Engineer: The target is L-dopachrome isomerase from Protostomia.

Target sequence: MPLFRIETNVPKSKVPDDFLKTTSKLIAKVLSKPESYCAVLIVPEQMMSFGGSTEPTGQASLMSIGQLGVAQNKVISAALFKHIEETLGIPQNRMYITFTDSPTSVVGYQGTTFHEIFG

Starting minibinder: SNKEPTDDELLAAYAEILEVTDGMTEDEQGDYIKDSLKNGPKALKKMAREFLKWMLINSKLIIRTLPDTEENRKLKEKSRERYADYKKVLGL

The two are predicted to dock like this:
Amino acid sequence: MPLFRIETNVPKSKVPDDFLKTTSKLIAKVLSKPESYCAVLIVPEQMMSFGGSTEPTGQASLMSIGQLGVAQNKVISAALFKHIEETLGIPQNRMYITFTDSPTSVVGYQGTTFHEIFG
Amino acid sequence: SNKEPTDDELLAAYAEILEVTDGMTEDEQGDYIKDSLKNGPKALKKMAREFLKWMLINSKLIIRTLPDTEENRKLKEKSRERYADYKKVLGL
């Protein structure tokens, strides 16, 4: 049920061909969730700034049902910032990642919600 | 004293679980997490309980949402076994 989205001004040509694959595996690993329920989106080539500069930057979010507590988020953040810097060249001080621990009632799947699926 | 674990202790415990379980099968992960619940320091016990809750939920997810095909039959059967086991360990 993890949903990871990143928007960036990095050109599409600079996004590694395997970015979706490597990011999906990382998300599954750091959240201890089955990869088959992980979703990853990258939106390159956006008009963006950070701190008034258009140098490489990004805006990211990770939604999950659980596993997003104070301690977990520190570990997950470190892993994600490292991965994004290594793959996209975005300095860690030039982006934010928001973490959303969602109730089961607000995440839909297979025509219902995880509230119904999990009980 | 029996004070609550610090944020740093919880961070270290979570990082340890991720490092140890990297590359493990789900059965090996379950065994490690159950051992951590029984024998670990307080911070590790707390994080292991959270991990086991999510392993229980992931088992239920597979049972309820994965199609009932021959390809999925063994995984769904194993997930029912894991669900029952983790539910028992958690006292639910």
């Amino acid at each position: 049920m993890p949903l990871f989205r990143i928007e960036t001004n990095v050109p599409k040509s600079k996004v590694p061909d395997d970015f979706l694959k490597t990011t999906s595996k990382l998300i599954a690993k750091v959240l201890s969730k089955p990869e088959s329920y992980c979703a990853v989106l990258i939106v390159p080539e956006q008009m963006m700034s950070f701190g008034g500069s258009t140098e490489p930057t990004g805006q990211a979010s990770l939604m999950s049902i659980g596993q997003l507590g104070v301690a977990q988020n520190k570990v997950i953040s470190a892993a994600l910032f490292k991965h994004i810097e290594e793959t996209l060249g975005i300095p860690q001080n030039r982006m934010y990642i928001t973490f959303t621990d969602s109730p089961t009632s607000v995440v839909g799947y297979q025509g219902t919600t995880f509230h119904e699926i999990f009980g | 004293s029996n004070k609550e674990p610090t944020d740093d202790e919880l961070l270290a415990a979570y990082a340890e679980i991720l490092e140890v379980t990297d590359g493990m099968t789900e059965d090996e992960q379950g065994d490690y997490i159950k051992d951590s619940l029984k024998n670990g320091p307080k911070a590790l016990k707390k994080m292991a309980r959270e991990f086991l809750k999510w392993m229980l939920i992931n088992s239920k997810l597979i049972i309820r949402t994965l199609p009932d095909t021959e390809e999925n039959r063994k995984l769904k059967e194993k997930s029912r076994e894991r669900y029952a086991d983790y539910k028992k360990v958690l006292g639910l």

Analyst: Every structure here is computed, and every binding outcome is a prediction rather than a measurement.

Engineer: What does Leu18→Glu do in the binder's first helix?

Analyst: It is expected to reduce affinity. Leu18 rests against the target's Val30, whereas the glutamate variant cannot be placed reliably. A charged group probably suits that nonpolar spot poorly. The starting design remains the reference, our best so far.

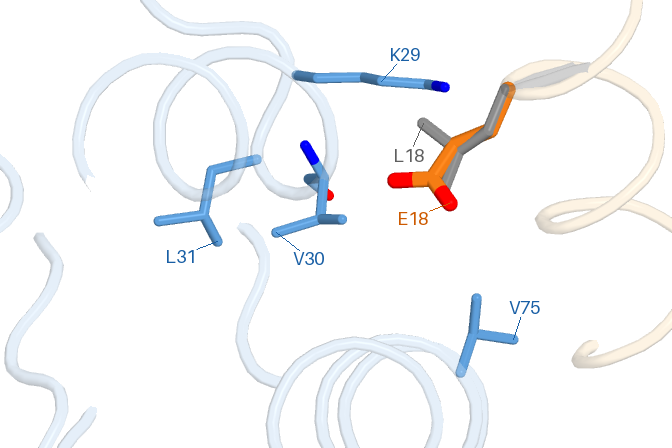
Leu18→Glu is overlaid on the reference pose, with the old side chain gray, the new one orange, and target Lys29, Val30, Leu31 and Val75 blue. Here and below, any dashes link polar atoms that lie close in one sampled model; only those that persist from model to model count as bonds in the text.

Engineer: And Leu18→Pro?

Analyst: Computed binding goes down, again without a dependable pose. Proline may distort the helix and lack leucine's reach toward target Val30. Leucine stays.

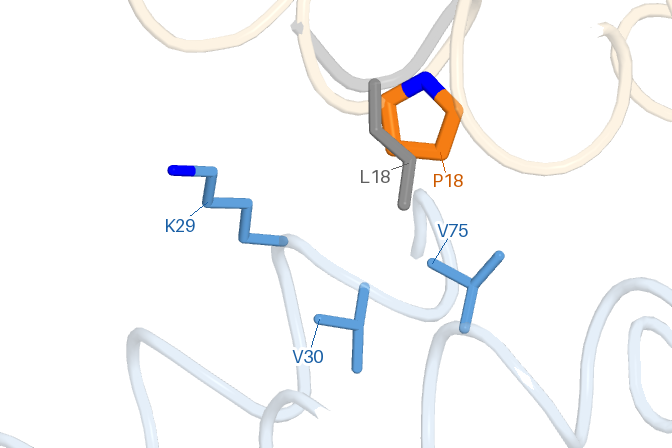
Leu18→Pro is overlaid on the reference pose near target Lys29, Val30 and Val75.

Engineer: What about Ile57→Met in the third helix?

Analyst: The modelled interface improves. Isoleucine touches target Phe118; methionine keeps that contact and also reaches target Ile65. Its longer, flexible chain seems to bridge these hydrophobic residues, although binder Thr65 loses a backbone hydrogen bond to target Gln110. This becomes the reference.

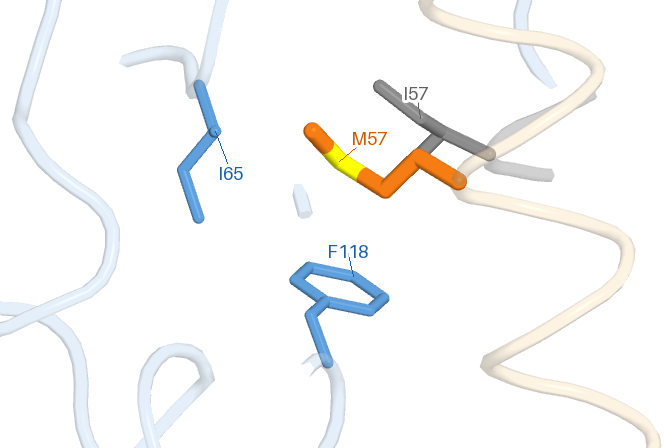
Ile57→Met is shown with target Ile65 and Phe118.

Engineer: Further along that helix, Arg64→Leu?

Analyst: Predicted affinity is about the same. Leucine still touches target Ile117 and adds Phe118, but gives up arginine's hydrogen bond to the Ile117 backbone. The gains, including some elsewhere, may offset that loss. Arg64 stays.

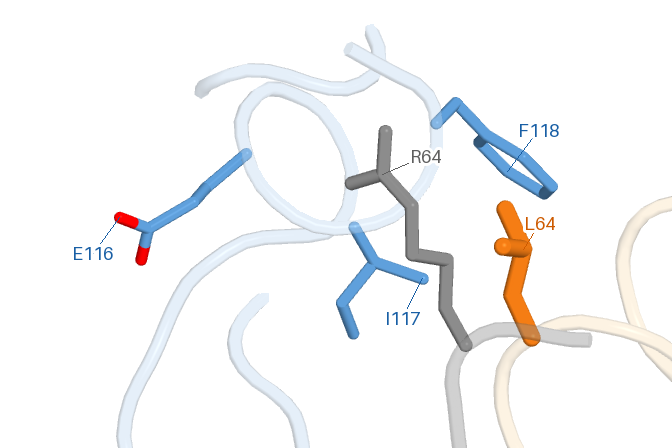
Arg64→Leu is shown beside target Glu116, Ile117 and Phe118.

Engineer: How does Leu61→Asn fare?

Analyst: It is computed to be strongly unfavorable. From the third helix, Leu61 nestles among target Tyr37, Phe114 and Phe118. The variant has no trustworthy pose, plausibly because a polar amide is costly to bury among aromatic rings. It is dropped.

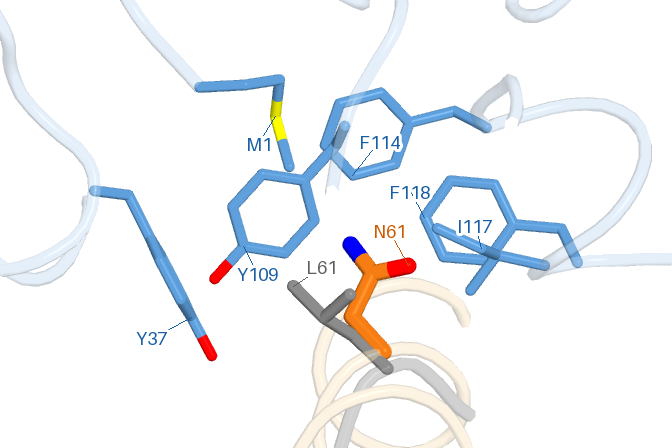
Leu61→Asn is overlaid on the reference pose among target residues including Tyr37, Phe114 and Phe118.

Engineer: And Phe51→Tyr, earlier in that helix?

Analyst: That variant is predicted to bind more weakly, so Phe51 stays. Either ring lies against target Ser32, and binder Thr65 even regains its backbone bond to target Gln110. The contacts do not explain the decline.

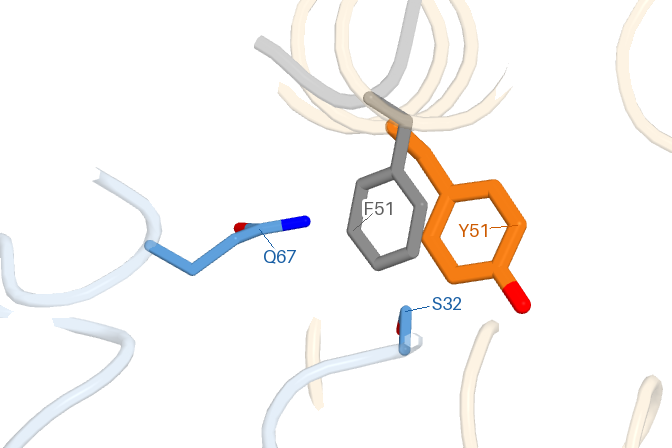
Phe51→Tyr is shown with target Ser32 and Gln67.

Engineer: Back in the first helix, Leu18→Tyr?

Analyst: The modelled interface deteriorates, and the binder's placement becomes uncertain. Tyrosine may be too bulky where leucine meets target Val30. Together with glutamate and proline, this suggests a need for a medium-sized, helix-friendly hydrophobic residue. Leu18 is retained.

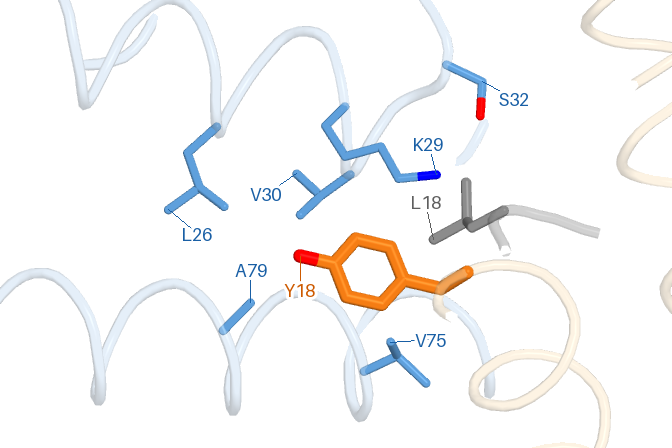
Leu18→Tyr is shown amid target residues including Lys29, Val30 and Val75.

Engineer: What happens with Trp54→Asn in the third helix?

Analyst: Computed binding goes up sharply. In the reference, tryptophan lies against target Met1, Lys33, Pro34 and Tyr37. Asparagine instead hydrogen-bonds to target Lys33 and the backbones of Leu31 and Ser32, while touching Gln67. Its compact amide can both donate and accept hydrogen bonds, which probably suits this stretch better than a large ring.

Elsewhere, binder Tyr14, Ala15 and Met57 gain contacts with target Gln67, Val75 and Met1, respectively, while binder Arg64 loses its packing against target Ile117. This is the new reference.

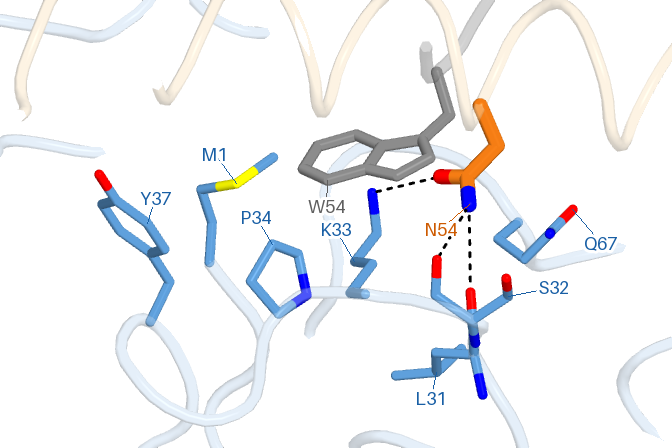
Trp54→Asn is shown with target residues including Leu31, Ser32, Lys33 and Gln67.

Engineer: What about Leu11→Ala + Leu66→Lys?

Analyst: The pair is expected to enhance affinity. In the first helix, alanine keeps leucine's contact with target Lys74 and trades Val75 for Ala71. In the loop after the third helix, Leu66 only grazes target Tyr37, whereas lysine settles against it and hydrogen-bonds to target Ser36, consistent with its nonpolar stem and polar tip.

Binder Asp8 also gains a salt bridge to target Lys74, and binder Tyr14 reaches target Ile76. Both mutations enter the reference, though neither can be credited alone.

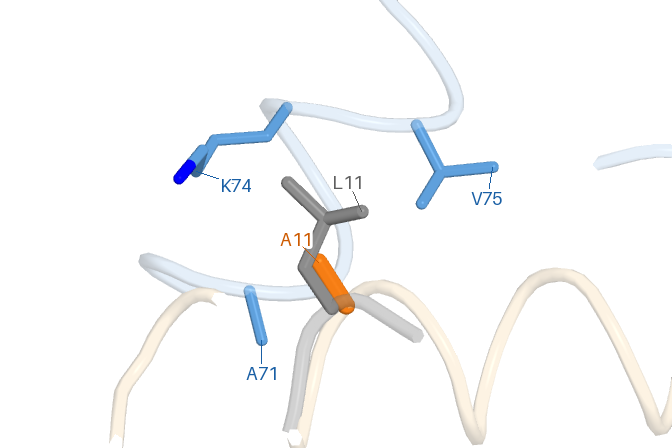
Leu11→Ala is shown with target Ala71, Lys74 and Val75.

Engineer: And Asn54→Ser + Ile62→Phe, both in the third helix?

Analyst: Together they are computed to be unfavorable. Serine still touches target Gln67 but loses the hydrogen bonds to Leu31, Ser32 and Lys33. Binder position 62 only brushes target Tyr37 either way. Serine may be too short, although the pairing leaves the cause uncertain. Neither is kept.

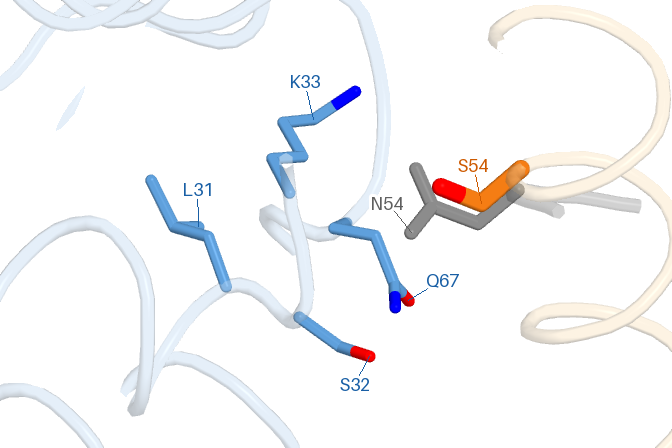
Asn54→Ser is shown with target Leu31, Ser32, Lys33 and Gln67.

Engineer: What does Phe51→Leu do?

Analyst: Computed binding hardly moves. The ring's contact with target Ser32 gives way to glancing contacts with Ser32 and Gln67. Binder Tyr14 gains a hydrogen bond to target Gln67 but loses Ile76. The ring appears dispensable, though the reference keeps it.

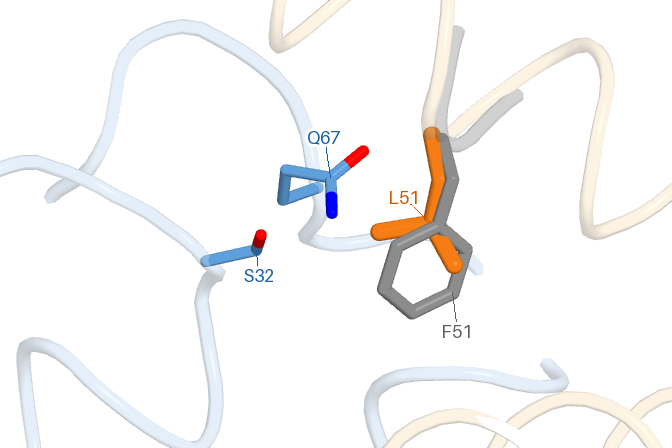
Phe51→Leu is shown beside target Ser32 and Gln67.

Engineer: How about Leu10→Tyr in the first helix?

Analyst: It is predicted to be roughly neutral. Both side chains merely skim target Ala71, so the ring apparently finds little to grip. Binder Tyr14 again loses target Ile76, and the reference stands.

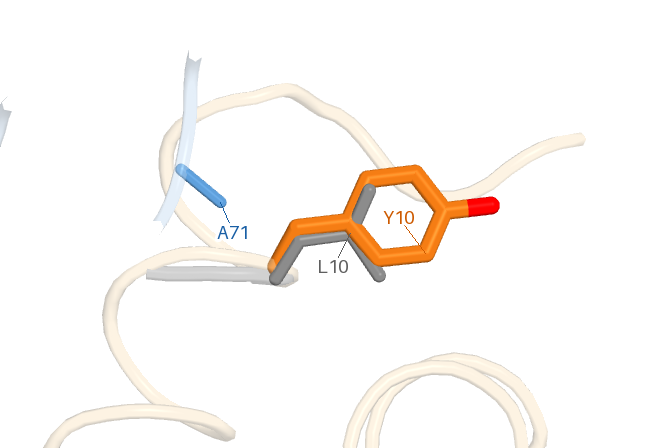
Leu10→Tyr is shown with target Ala71.

Engineer: And Gln29→Ser in the binder's second helix?

Analyst: Expected affinity is essentially unchanged. Glutamine scarcely reaches target Ser32 and serine makes no consistent contact, suggesting a peripheral position. Binder Asn58 picks up target Lys33, but the mutation is not carried forward.

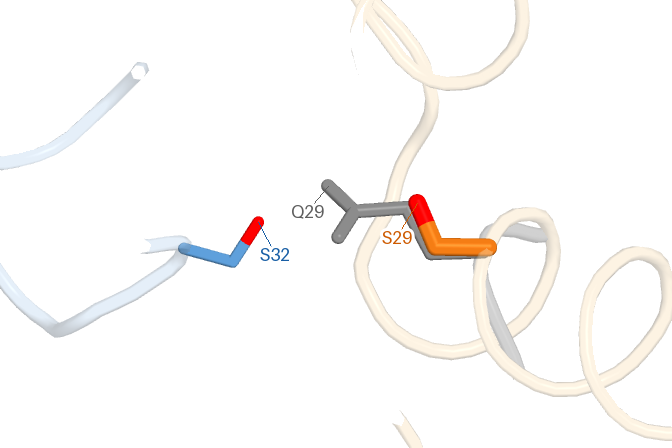
Gln29→Ser is shown with target Ser32.

Engineer: What about Leu61→Ile?

Analyst: The modelled interface holds steady. Both isomers fit against target Met1, Tyr37, Phe114 and Phe118. Given the asparagine result, hydrophobicity seems to matter more here than branching. Leu61 stays.

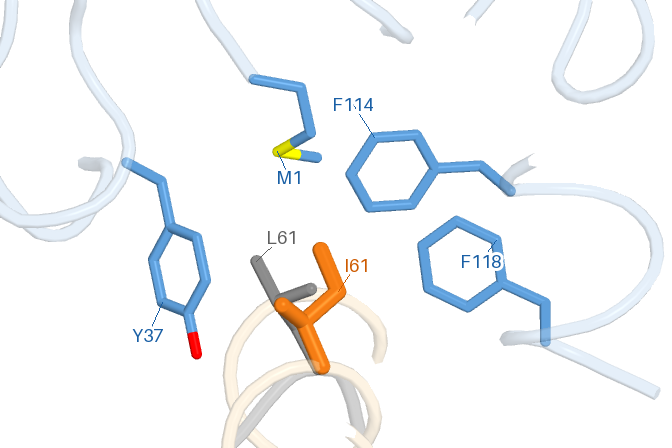
Leu61→Ile is shown among target Met1, Tyr37, Phe114 and Phe118.

Engineer: How does Asn54→Met + Lys60→Thr fare?

Analyst: This variant is predicted to bind more weakly. Methionine touches target Lys33, Gly66 and Gln67 but lacks asparagine's hydrogen bonds. Further along the third helix, threonine stays against target Phe118 but loses lysine's bond to its backbone, while binder Arg64 gains one there. Either loss could contribute, and neither mutation is kept.

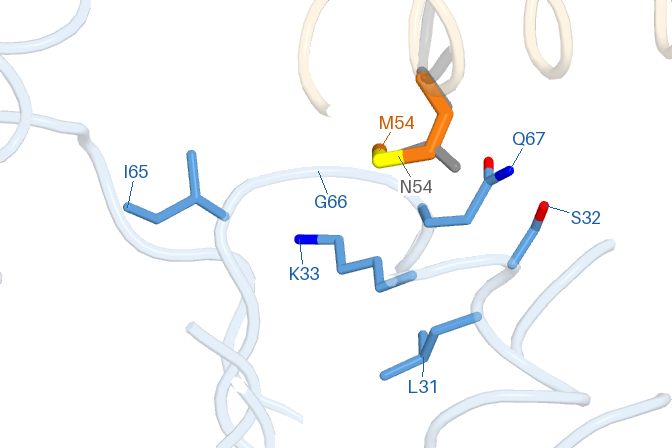
Asn54→Met is shown with target residues including Lys33, Gly66 and Gln67.

Engineer: And Asp22→Glu + Leu61→Met?

Analyst: Computed binding stays level. In the loop after the binder's first helix, glutamate preserves aspartate's salt bridge to target Lys29. Methionine keeps leucine's partners and adds target Pro34, while binder Asn58 gains target Lys33. Both mutations conserve their chemistry, which may explain the tolerance. The reference is unchanged.

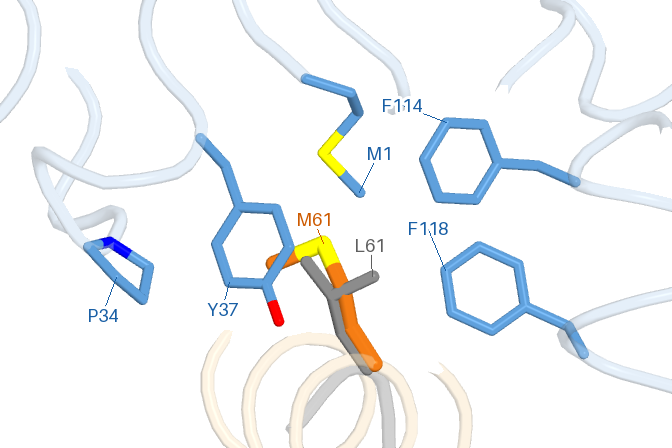
Leu61→Met is shown among target Met1, Pro34, Tyr37, Phe114 and Phe118.

Engineer: Which design comes out best overall?

Analyst: The one carrying Leu11→Ala + Trp54→Asn + Ile57→Met + Leu66→Lys. It is predicted to bind much more tightly than the start, with a confidently modelled interface.

Its sequence: SNKEPTDDELAAAYAEILEVTDGMTEDEQGDYIKDSLKNGPKALKKMAREFLKNMLMNSKLIIRTKPDTEENRKLKEKSRERYADYKKVLGL

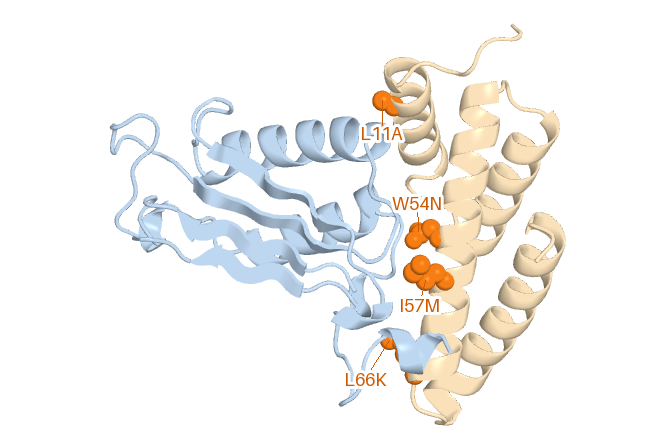
The whole final complex shows the target in pale blue and the binder in pale orange, with side chains that differ from the start as orange spheres.

Engineer: So what does this target want from a binder?

Analyst: The predictions favor hydrophobic side chains where the binder's third helix meets nonpolar surface: Met57 spanning target Ile65 and Phe118, and leucine, isoleucine or probably methionine at 61 among target Tyr37, Phe114 and Phe118. At binder position 54, they favor asparagine hydrogen-bonding to target Leu31, Ser32 and Lys33.

They also favor binder Leu18 against target Val30, and binder Ala11 and Lys66 as a pair. Either acidic residue at binder position 22 can meet target Lys29, while binder positions 10, 29 and 64 tolerate the replacements tried.

On the binder, the predictions argue against glutamate, proline or tyrosine at 18, tyrosine at 51, and especially asparagine at 61 or tryptophan at 54. Serine and methionine at 54 look doubtful too, though each appears only alongside another mutation.